A nanobody against Immunity protein 50

The starting design is a nanobody modelled against Immunity protein 50 from Flavobacterium, or possibly one domain of it. All structures and effects on binding described here come from calculation, not experiment.

Target: MTFNNLKVEKIELFDSNEGEITFTNQNGKQIEAFFWGEKFEIEKRYLVEFSSLDYPLDWSVIFSENKQNLKSLIPENRLCSYLAYGQIKSINPTIVDFGDIVMEINLPTNDEKVIGEYIYWKIDRLDILNIKSCT

Starting nanobody: QVQLQESGGGLVQPGGSLRLSCAASGRTLSDYPASWFRQAPGKEREFVAVALNKGGITFYADSVQGRFTVSRDDAKNTVYLQMNSLKPEDTAVYYCAIEEPVGGGRSRLYWGQGTQVTVSA

Predicted starting complex, target first:
């Protein structure tokens, strides 16, 4: 489980049950994610665990596209989608520090040599997996 | 022109071992991840293993983890697949591939012609 301490900045409903939520992290960066059914209060802080719908990628892309060793989420024009640049922090499960968030990704391995490698990941939609009130 | 030539396939009994080789020309393997795939009759081609072109890092499909070892010898421009504890389910044509990034988060795969591995009592 990988929780991010985030403040709710904005909530946009698409219908009665789902929408887009904008968080601000402790560094002032905004993160937009898709939610369904969760209740949030604007300006309140939460511990947020994310999941994602991922775009399939080849090995060469994952391990060669992050040439500048970035840690960031770069938004795309699609709902909560990102070009994601990060560093693998641990395995079993594979956890990546994308700078703006920390999240588990579906890249299972037992090879400890991958820890510390910078990678590229493509998030088709960033979703909320679990949430807890900080207060 | 990229050419990949697999060798080392054959008939082996369950529990046996084989070592596949893939010699490359037209590209320098140290510049690319090199991978093994396999295709059994009536099934889609599936990923087996990859040796990244840095750090000695490898990945394996769950079905072969602990039994197969991928390695590379960049001086010989060759990638290997050591297959141990072979099972009838490993019967397939095995293909090597290299992955050339082409920008925009995409790559092009170059394929060998394949080598048959048959595991039968």
């Amino acid at each position: 489980m990988t929780f991010n301490n985030l403040k709710v900045e904005k909530i946009e409903l698409f219908d009665s049950n789902e929408g887009e939520i904008t968080f601000t992290n402790q560094n002032g960066k905004q993160i937009e994610a898709f939610f369904w059914g969760e209740k949030f209060e604007i300006e309140k802080r939460y511990l947020v665990e994310f999941s994602s719908l991922d775009y399939p990628l080849d090995w060469s892309v994952i391990f060669s596209e992050n040439k500048q060793n970035l840690k960031s989420l770069i938004p795309e024009n699609r709902l909560c989608s990102y070009l994601a640049y990060g560093q693998i922090k641990s395995i079993n499960p594979t956890i990546v520090d994308f700078g703006d968030i920390v999240m588990e990704i579906n890249l299972p391995t037992n090879d400890e040599k991958v820890i510390g490698e910078y990678i590229y990941w493509k998030i088709d939609r960033l979703d909320i997996l679990n949430i807890k009130s900080c207060t | 022109q990229v050419q990949l030539q697999e060798s080392g396939g054959g008939l082996v009994q369950p529990g046996g071992s084989l070592r596949l080789s893939c010699a490359a020309s037209g590209r320098t393997l140290s510049d690319y991840p090199a991978s093994w795939f396999r295709q059994a009759p009536g099934k889609e081609r599936e990923f087996v293993a990859v040796a990244l072109n840095k750090g000695g890092i490898t990945f394996y499909a769950d079905s072969v983890q602990g039994r197969f070892t991928v390695s590379r010898d960049d001086a010989k421009n060759t990638v290997y697949l050591q297959m141990n504890s072979l099972k009838p389910e490993d019967t397939a044509v095995y293909y090597c591939a290299i992955e050339e990034p082409v920008g925009g988060g995409r790559s092009r795969l170059y394929w060998g012609q394949g080598t048959q591995v048959t595991v039968s009592a």

Residues are numbered sequentially along each chain, not by an antibody scheme. The nanobody sits against a target helix bearing Trp59, Ser60 and Phe63. Its Phe47 and Val50 pack on that tryptophan, its Pro33 on the serine and its Leu52 on the phenylalanine. Its CDR2 loop also reaches the target's Asp111 and Glu117, while CDR3 lies near the target's Asp58. Each mutant below is made from, and compared with, the best design so far.

We begin with R106E, a charge reversal in CDR3, where the arginine only grazes the target's Val61. The mutant is predicted to bind better, and Glu106 is kept. The glutamate grazes the same valine, so direct contacts do not explain the gain. Removing a positive charge near an acidic surface is not an obvious route to it either.

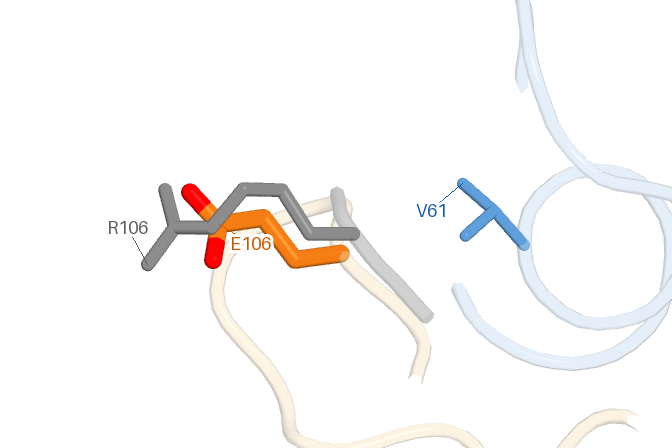
R106E beside target Val61, with the old side chain gray, the new one orange and target residues blue, as in all the close-ups. Dashes in these pictures mark polar contacts in a single prediction; the description keeps to bonds found in a majority of the models.

Next is I57M in CDR2. The isoleucine packs against the target's Lys113, Val114 and Glu117. With methionine the design is predicted to bind more weakly, so Ile57 stays. Methionine retains those neighbors and even reaches the target's Phe63, but a flexible chain may fit less snugly than a compact, branched one.

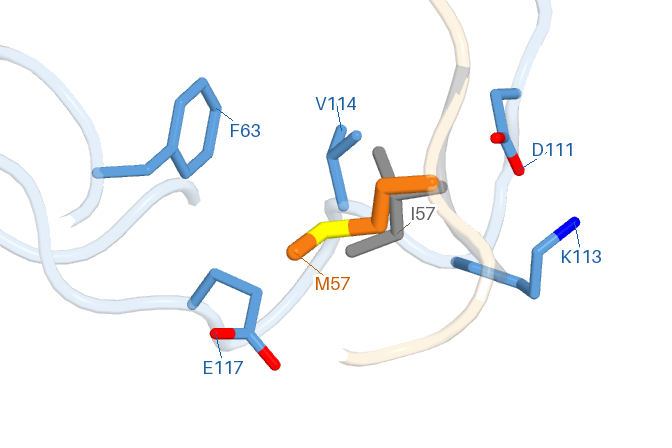
I57M among target Phe63, Lys113, Val114 and Glu117.

P101A, G105N and S107A are made together in CDR3. The proline rests on the target's Ser60, the glycine backbone hydrogen-bonds to target Glu65, and the serine packs against and hydrogen-bonds to target Asp58. This mutant is predicted to bind more tightly, and all three substitutions are carried forward. Ala101 now touches target Val61 as well, and Ala107 keeps only the packing. Asn105 lies against the target's Tyr55, Leu57 and Tyr120, hydrogen-bonding to the last. Elsewhere, the binder's Thr58, Glu99 and Glu106 gain hydrogen bonds to target Asp111, Ser60 and Tyr55, respectively. The broader footprint plausibly helps, though no single substitution can take the credit.

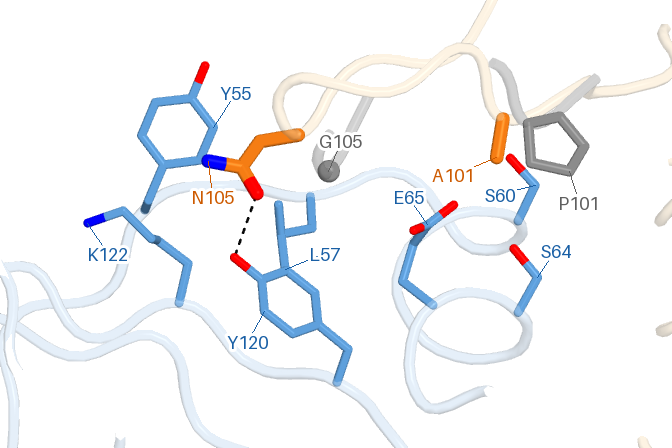
G105N and P101A near target Tyr55, Leu57, Ser60, Glu65 and Tyr120.

V102L enlarges a CDR3 residue that has no lasting contact with the target. Predicted binding is about the same, and the substitution is set aside. Leucine finds no partner either, which probably explains the indifference, although the binder's Ala101 loses its packing on target Val61 and its Asn105 that on target Tyr120.

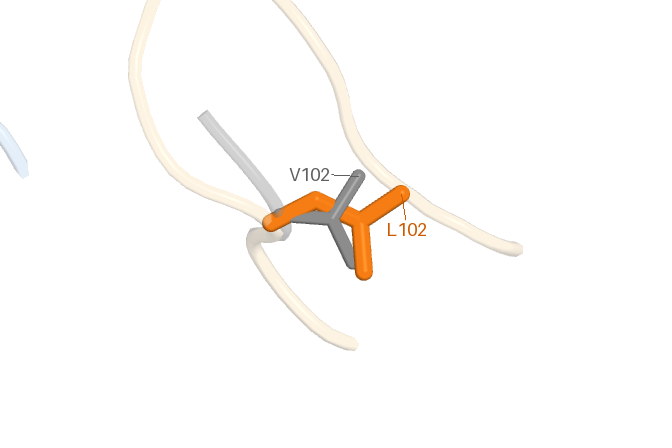
V102L, with no target residue close enough to draw.

Now take T58S with N105G. The threonine, in CDR2, hydrogen-bonds to the target's Asp111 through both backbone and side chain, and the asparagine sits against the target's Tyr55, Leu57 and Tyr120. The pair is predicted to bind worse and is dropped. Ser58 keeps only the backbone bond, Gly105 merely brushes the target, and the binder's Glu106 loses its bond to target Tyr55. Either substitution could account for the decline.

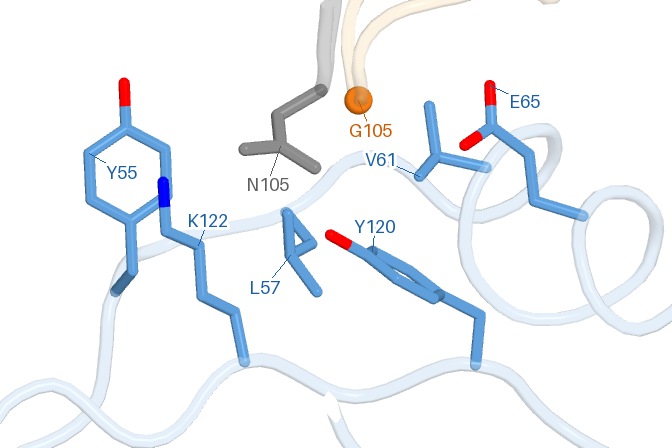
N105G near target Tyr55, Leu57, Val61, Glu65 and Tyr120.

I57S puts a small polar residue where isoleucine covers the target's Lys113, Val114 and Glu117. The mutant is predicted to bind far more weakly and is discarded. Serine makes no stable contact, and the salt bridge from the binder's Lys54 to target Glu117 disappears. Lysine and glutamate have nonpolar stems, so a patch that looks charged can still need a hydrophobic partner.

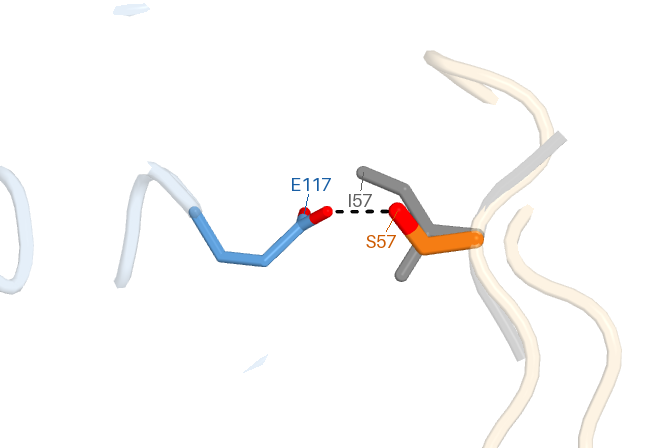
I57S near target Glu117, with the old binder laid onto the new pose.

F59R changes a CDR2 phenylalanine that packs among the target's Trp59, Phe63, Leu107 and Thr109. With arginine here the design is predicted to bind far worse, so Phe59 remains. The complex cannot be modelled with confidence, leaving no new contacts to read. A likely cause is the cost of burying a charge in a largely nonpolar pocket while losing the ring that fills it.

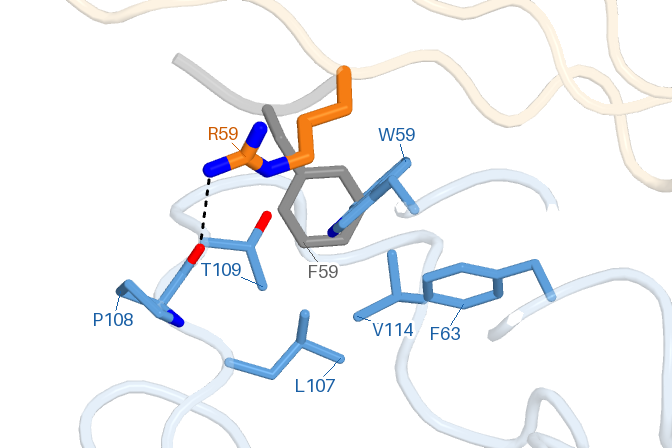
F59R amid target Trp59, Phe63, Leu107 and Thr109.

The next mutant combines L52P in CDR2 with E100S in CDR3. The leucine packs on the target's Phe63, while the glutamate hardly meets target Ser60. It is predicted to bind much more weakly, and neither substitution is kept. No reliable placement emerges. Proline could both remove the hydrophobic contact and distort CDR2, but its effect cannot be separated from that of the serine.

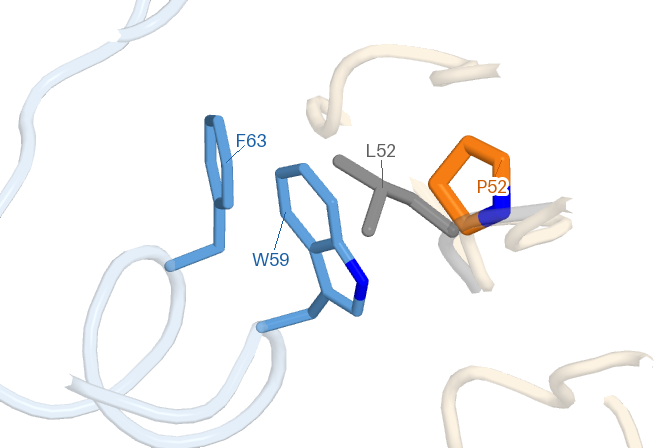
L52P near target Trp59 and Phe63, with the mutant laid onto the earlier design's pose.

A107I adds bulk where the CDR3 alanine rests against the target's Asp58. The result is predicted to bind far worse, and Ala107 stays. Isoleucine still touches the aspartate, but the binder's Glu99 loses its packing on target Trp59 and its hydrogen bonds to the backbone of target Trp59 and Ser60. The larger side chain may wedge CDR3 away from the start of the helix, where serine and alanine both fit.

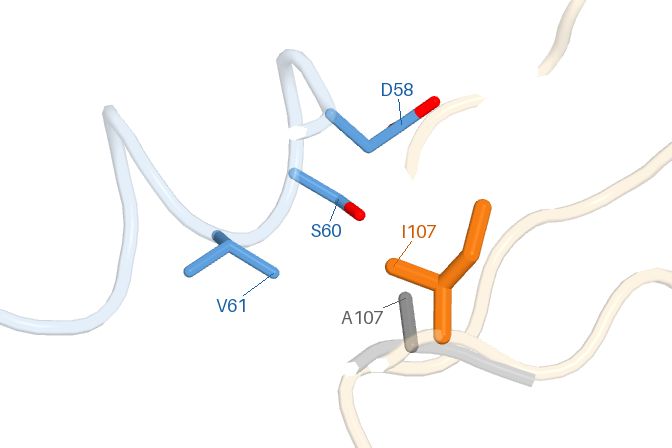
A107I beside target Asp58, Ser60 and Val61.

S35A, F59I and E99D come as a set. The serine, in CDR1, just brushes the target's Trp59, and the phenylalanine occupies the pocket beside it. The glutamate, although close to the like-charged target Asp58, packs on that tryptophan and hydrogen-bonds to its backbone and to target Ser60. This mutant is predicted to bind much more weakly and is not pursued. Ala35 has no steady partner, and Ile59 keeps the target's Trp59 and Phe63 but no longer reaches its Leu107 and Thr109. Asp99 preserves the hydrogen bonds while its packing shifts to target Ser60, and the binder's Thr58 loses a bond to target Asp111. An underfilled pocket is one plausible cause among several.

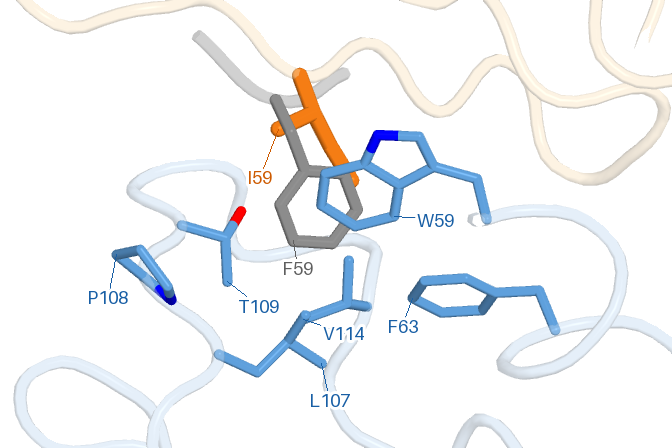
F59I amid target Trp59, Phe63, Leu107 and Thr109.

F59Q is paired with A101T, replacing the ring beside the target's Trp59 and Phe63 and the alanine on its Ser60 and Val61. The design is predicted to bind far worse, so both are dropped. Its position on the target is uncertain. A polar amide would suit the nonpolar pocket poorly, in line with the arginine result, though the threonine may contribute.

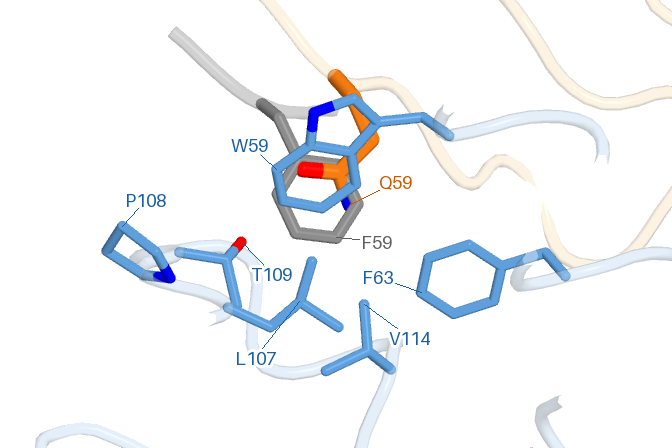
F59Q amid target Trp59, Phe63, Leu107 and Thr109.

G55D and A101G alter a CDR2 glycine that skims the target's Lys113 and, again, the alanine on target Ser60 and Val61. Together they are predicted to bind far more weakly, and neither is retained. The model settles on no trustworthy arrangement. The CDR2 turn may need the backbone freedom of Gly55, or losing the methyl group of Ala101 may loosen CDR3.

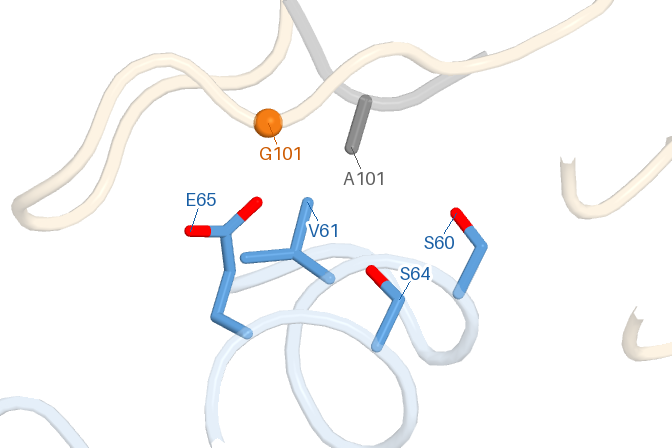
A101G near target Ser60, Val61, Ser64 and Glu65.

G55L with I57P changes that same glycine and the isoleucine on the target's Lys113, Val114 and Glu117. This mutant is predicted to bind much worse and is left behind. Leu55 makes only glancing contact, and Pro57 no longer reaches target Glu117. The binder's Lys54 loses its salt bridge, and even its Asn105 and Glu106 lose hold of target Tyr55. Both substitutions restrict the backbone, so a reshaped CDR2 may shift the whole nanobody.

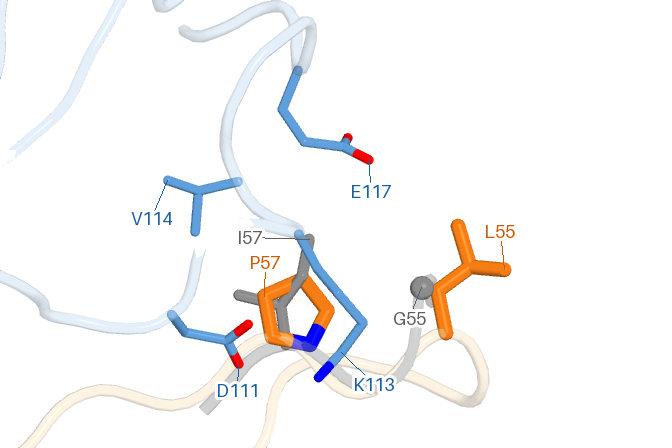
I57P and G55L near target Asp111, Lys113, Val114 and Glu117.

G56R replaces the neighboring glycine, which at this stage lightly touches the target's Asp111 and Lys113. The mutant is predicted to bind about equally well, and Gly56 stays. Arg56 hydrogen-bonds to target Lys113 through its backbone, as glycine does in the starting design. Its side chain probably faces solvent and adds little.

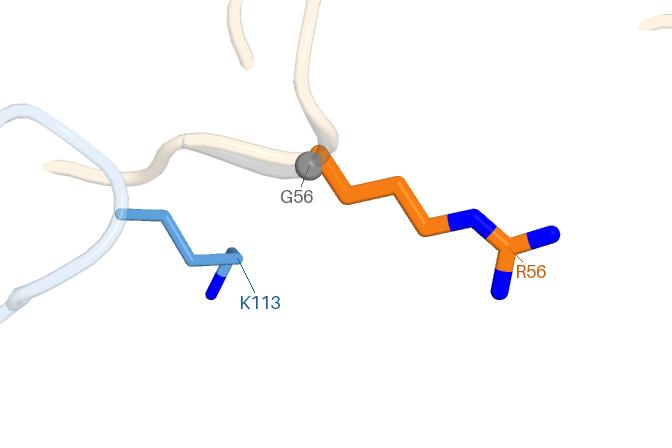
G56R beside target Lys113.

I57L and A101V are conservative substitutions, of the isoleucine on target Lys113, Val114 and Glu117 and the alanine on target Ser60 and Val61. The pair is predicted to bind far worse and is discarded. Both new residues keep the old partners. The binder's Leu57 and Lys54 add packing on target Phe63, and its Glu99 on target Ser60, while its Thr58 loses a bond to target Asp111. These contacts hardly explain so large a drop, but as with methionine, touching more of the target need not mean fitting it better.

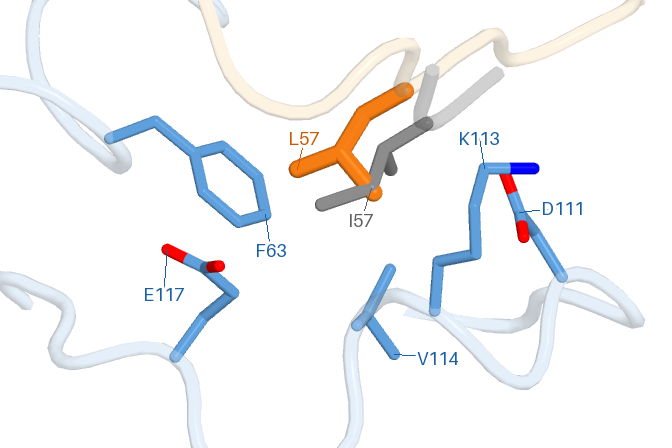
I57L among target Phe63, Lys113, Val114 and Glu117.

N105R lengthens the CDR3 residue that lies on the target's Tyr55 and Leu57 and hydrogen-bonds to its Tyr120. Predicted binding is essentially unchanged, so Asn105 is retained. Arginine instead packs on the target's Glu65, Leu83 and Tyr120 and hydrogen-bonds to its Tyr85. The binder's Ala101 loses target Val61, and its Glu106 loses target Tyr55. One set of contacts seems to have been traded for another of similar worth.

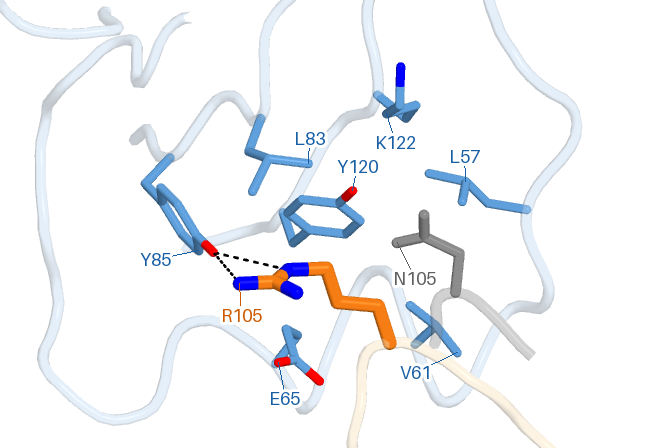
N105R near target Leu57, Glu65, Leu83, Tyr85 and Tyr120.

V102L returns alongside L109H in CDR3. The valine has no steady partner, and the leucine at 109 only brushes the target's Asp58. This mutant is predicted to bind more tightly, and both substitutions are kept. Leu102 remains out of contact and the binder's Ala101 loses target Val61, but His109 now packs against the aspartate. Since V102L alone makes little difference, histidine is the likely source of the gain, perhaps because its polar ring suits a carboxylate better than leucine does.

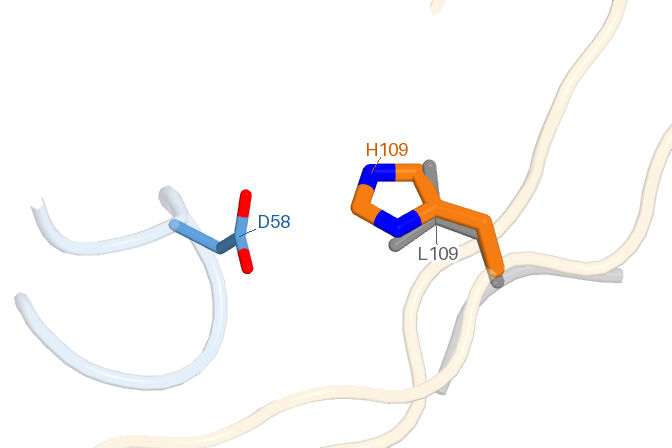
L109H beside target Asp58.

That mutant is the best design overall. It carries P101A, V102L, G105N, R106E, S107A and L109H, all in CDR3. Its interface is modelled with confidence, and it is predicted to bind far better than the starting design.

Final nanobody: QVQLQESGGGLVQPGGSLRLSCAASGRTLSDYPASWFRQAPGKEREFVAVALNKGGITFYADSVQGRFTVSRDDAKNTVYLQMNSLKPEDTAVYYCAIEEALGGNEARHYWGQGTQVTVSA

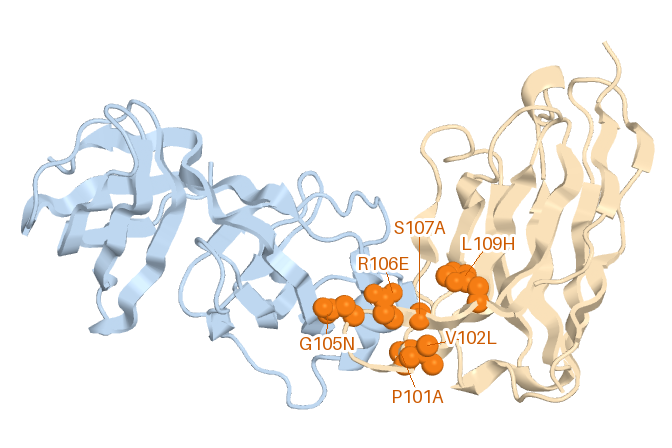
The final complex, with the target pale blue, the binder pale orange and side chains that differ from the start as orange spheres.

The predictions favor a hydrophobic center over the target's Trp59 and Phe63, with phenylalanine at binder position 59, supported by the binder's Phe47, Val50 and Leu52. They favor isoleucine at binder position 57 against the target's Lys113, Val114 and Glu117. Around this core, the binder's Lys54 pairs with target Glu117, its Thr58 bonds to target Asp111, and its Glu99 holds the start of the target helix.

In CDR3 they favor a small residue at 107 and histidine at 109, both against target Asp58, with alanine at 101 on target Ser60. Asparagine or arginine at 105 can reach target Tyr120, and glutamate at 106 can bond to target Tyr55. Binder positions 56 and 102 tolerate the larger residues tried. The predictions argue against charge at binder position 59, a small polar or flexible residue at 57, and bulk at 107. Prolines in CDR2 and replacements of the binder's Gly55 or Ala101 also look risky, though these appear only in combination with other substitutions.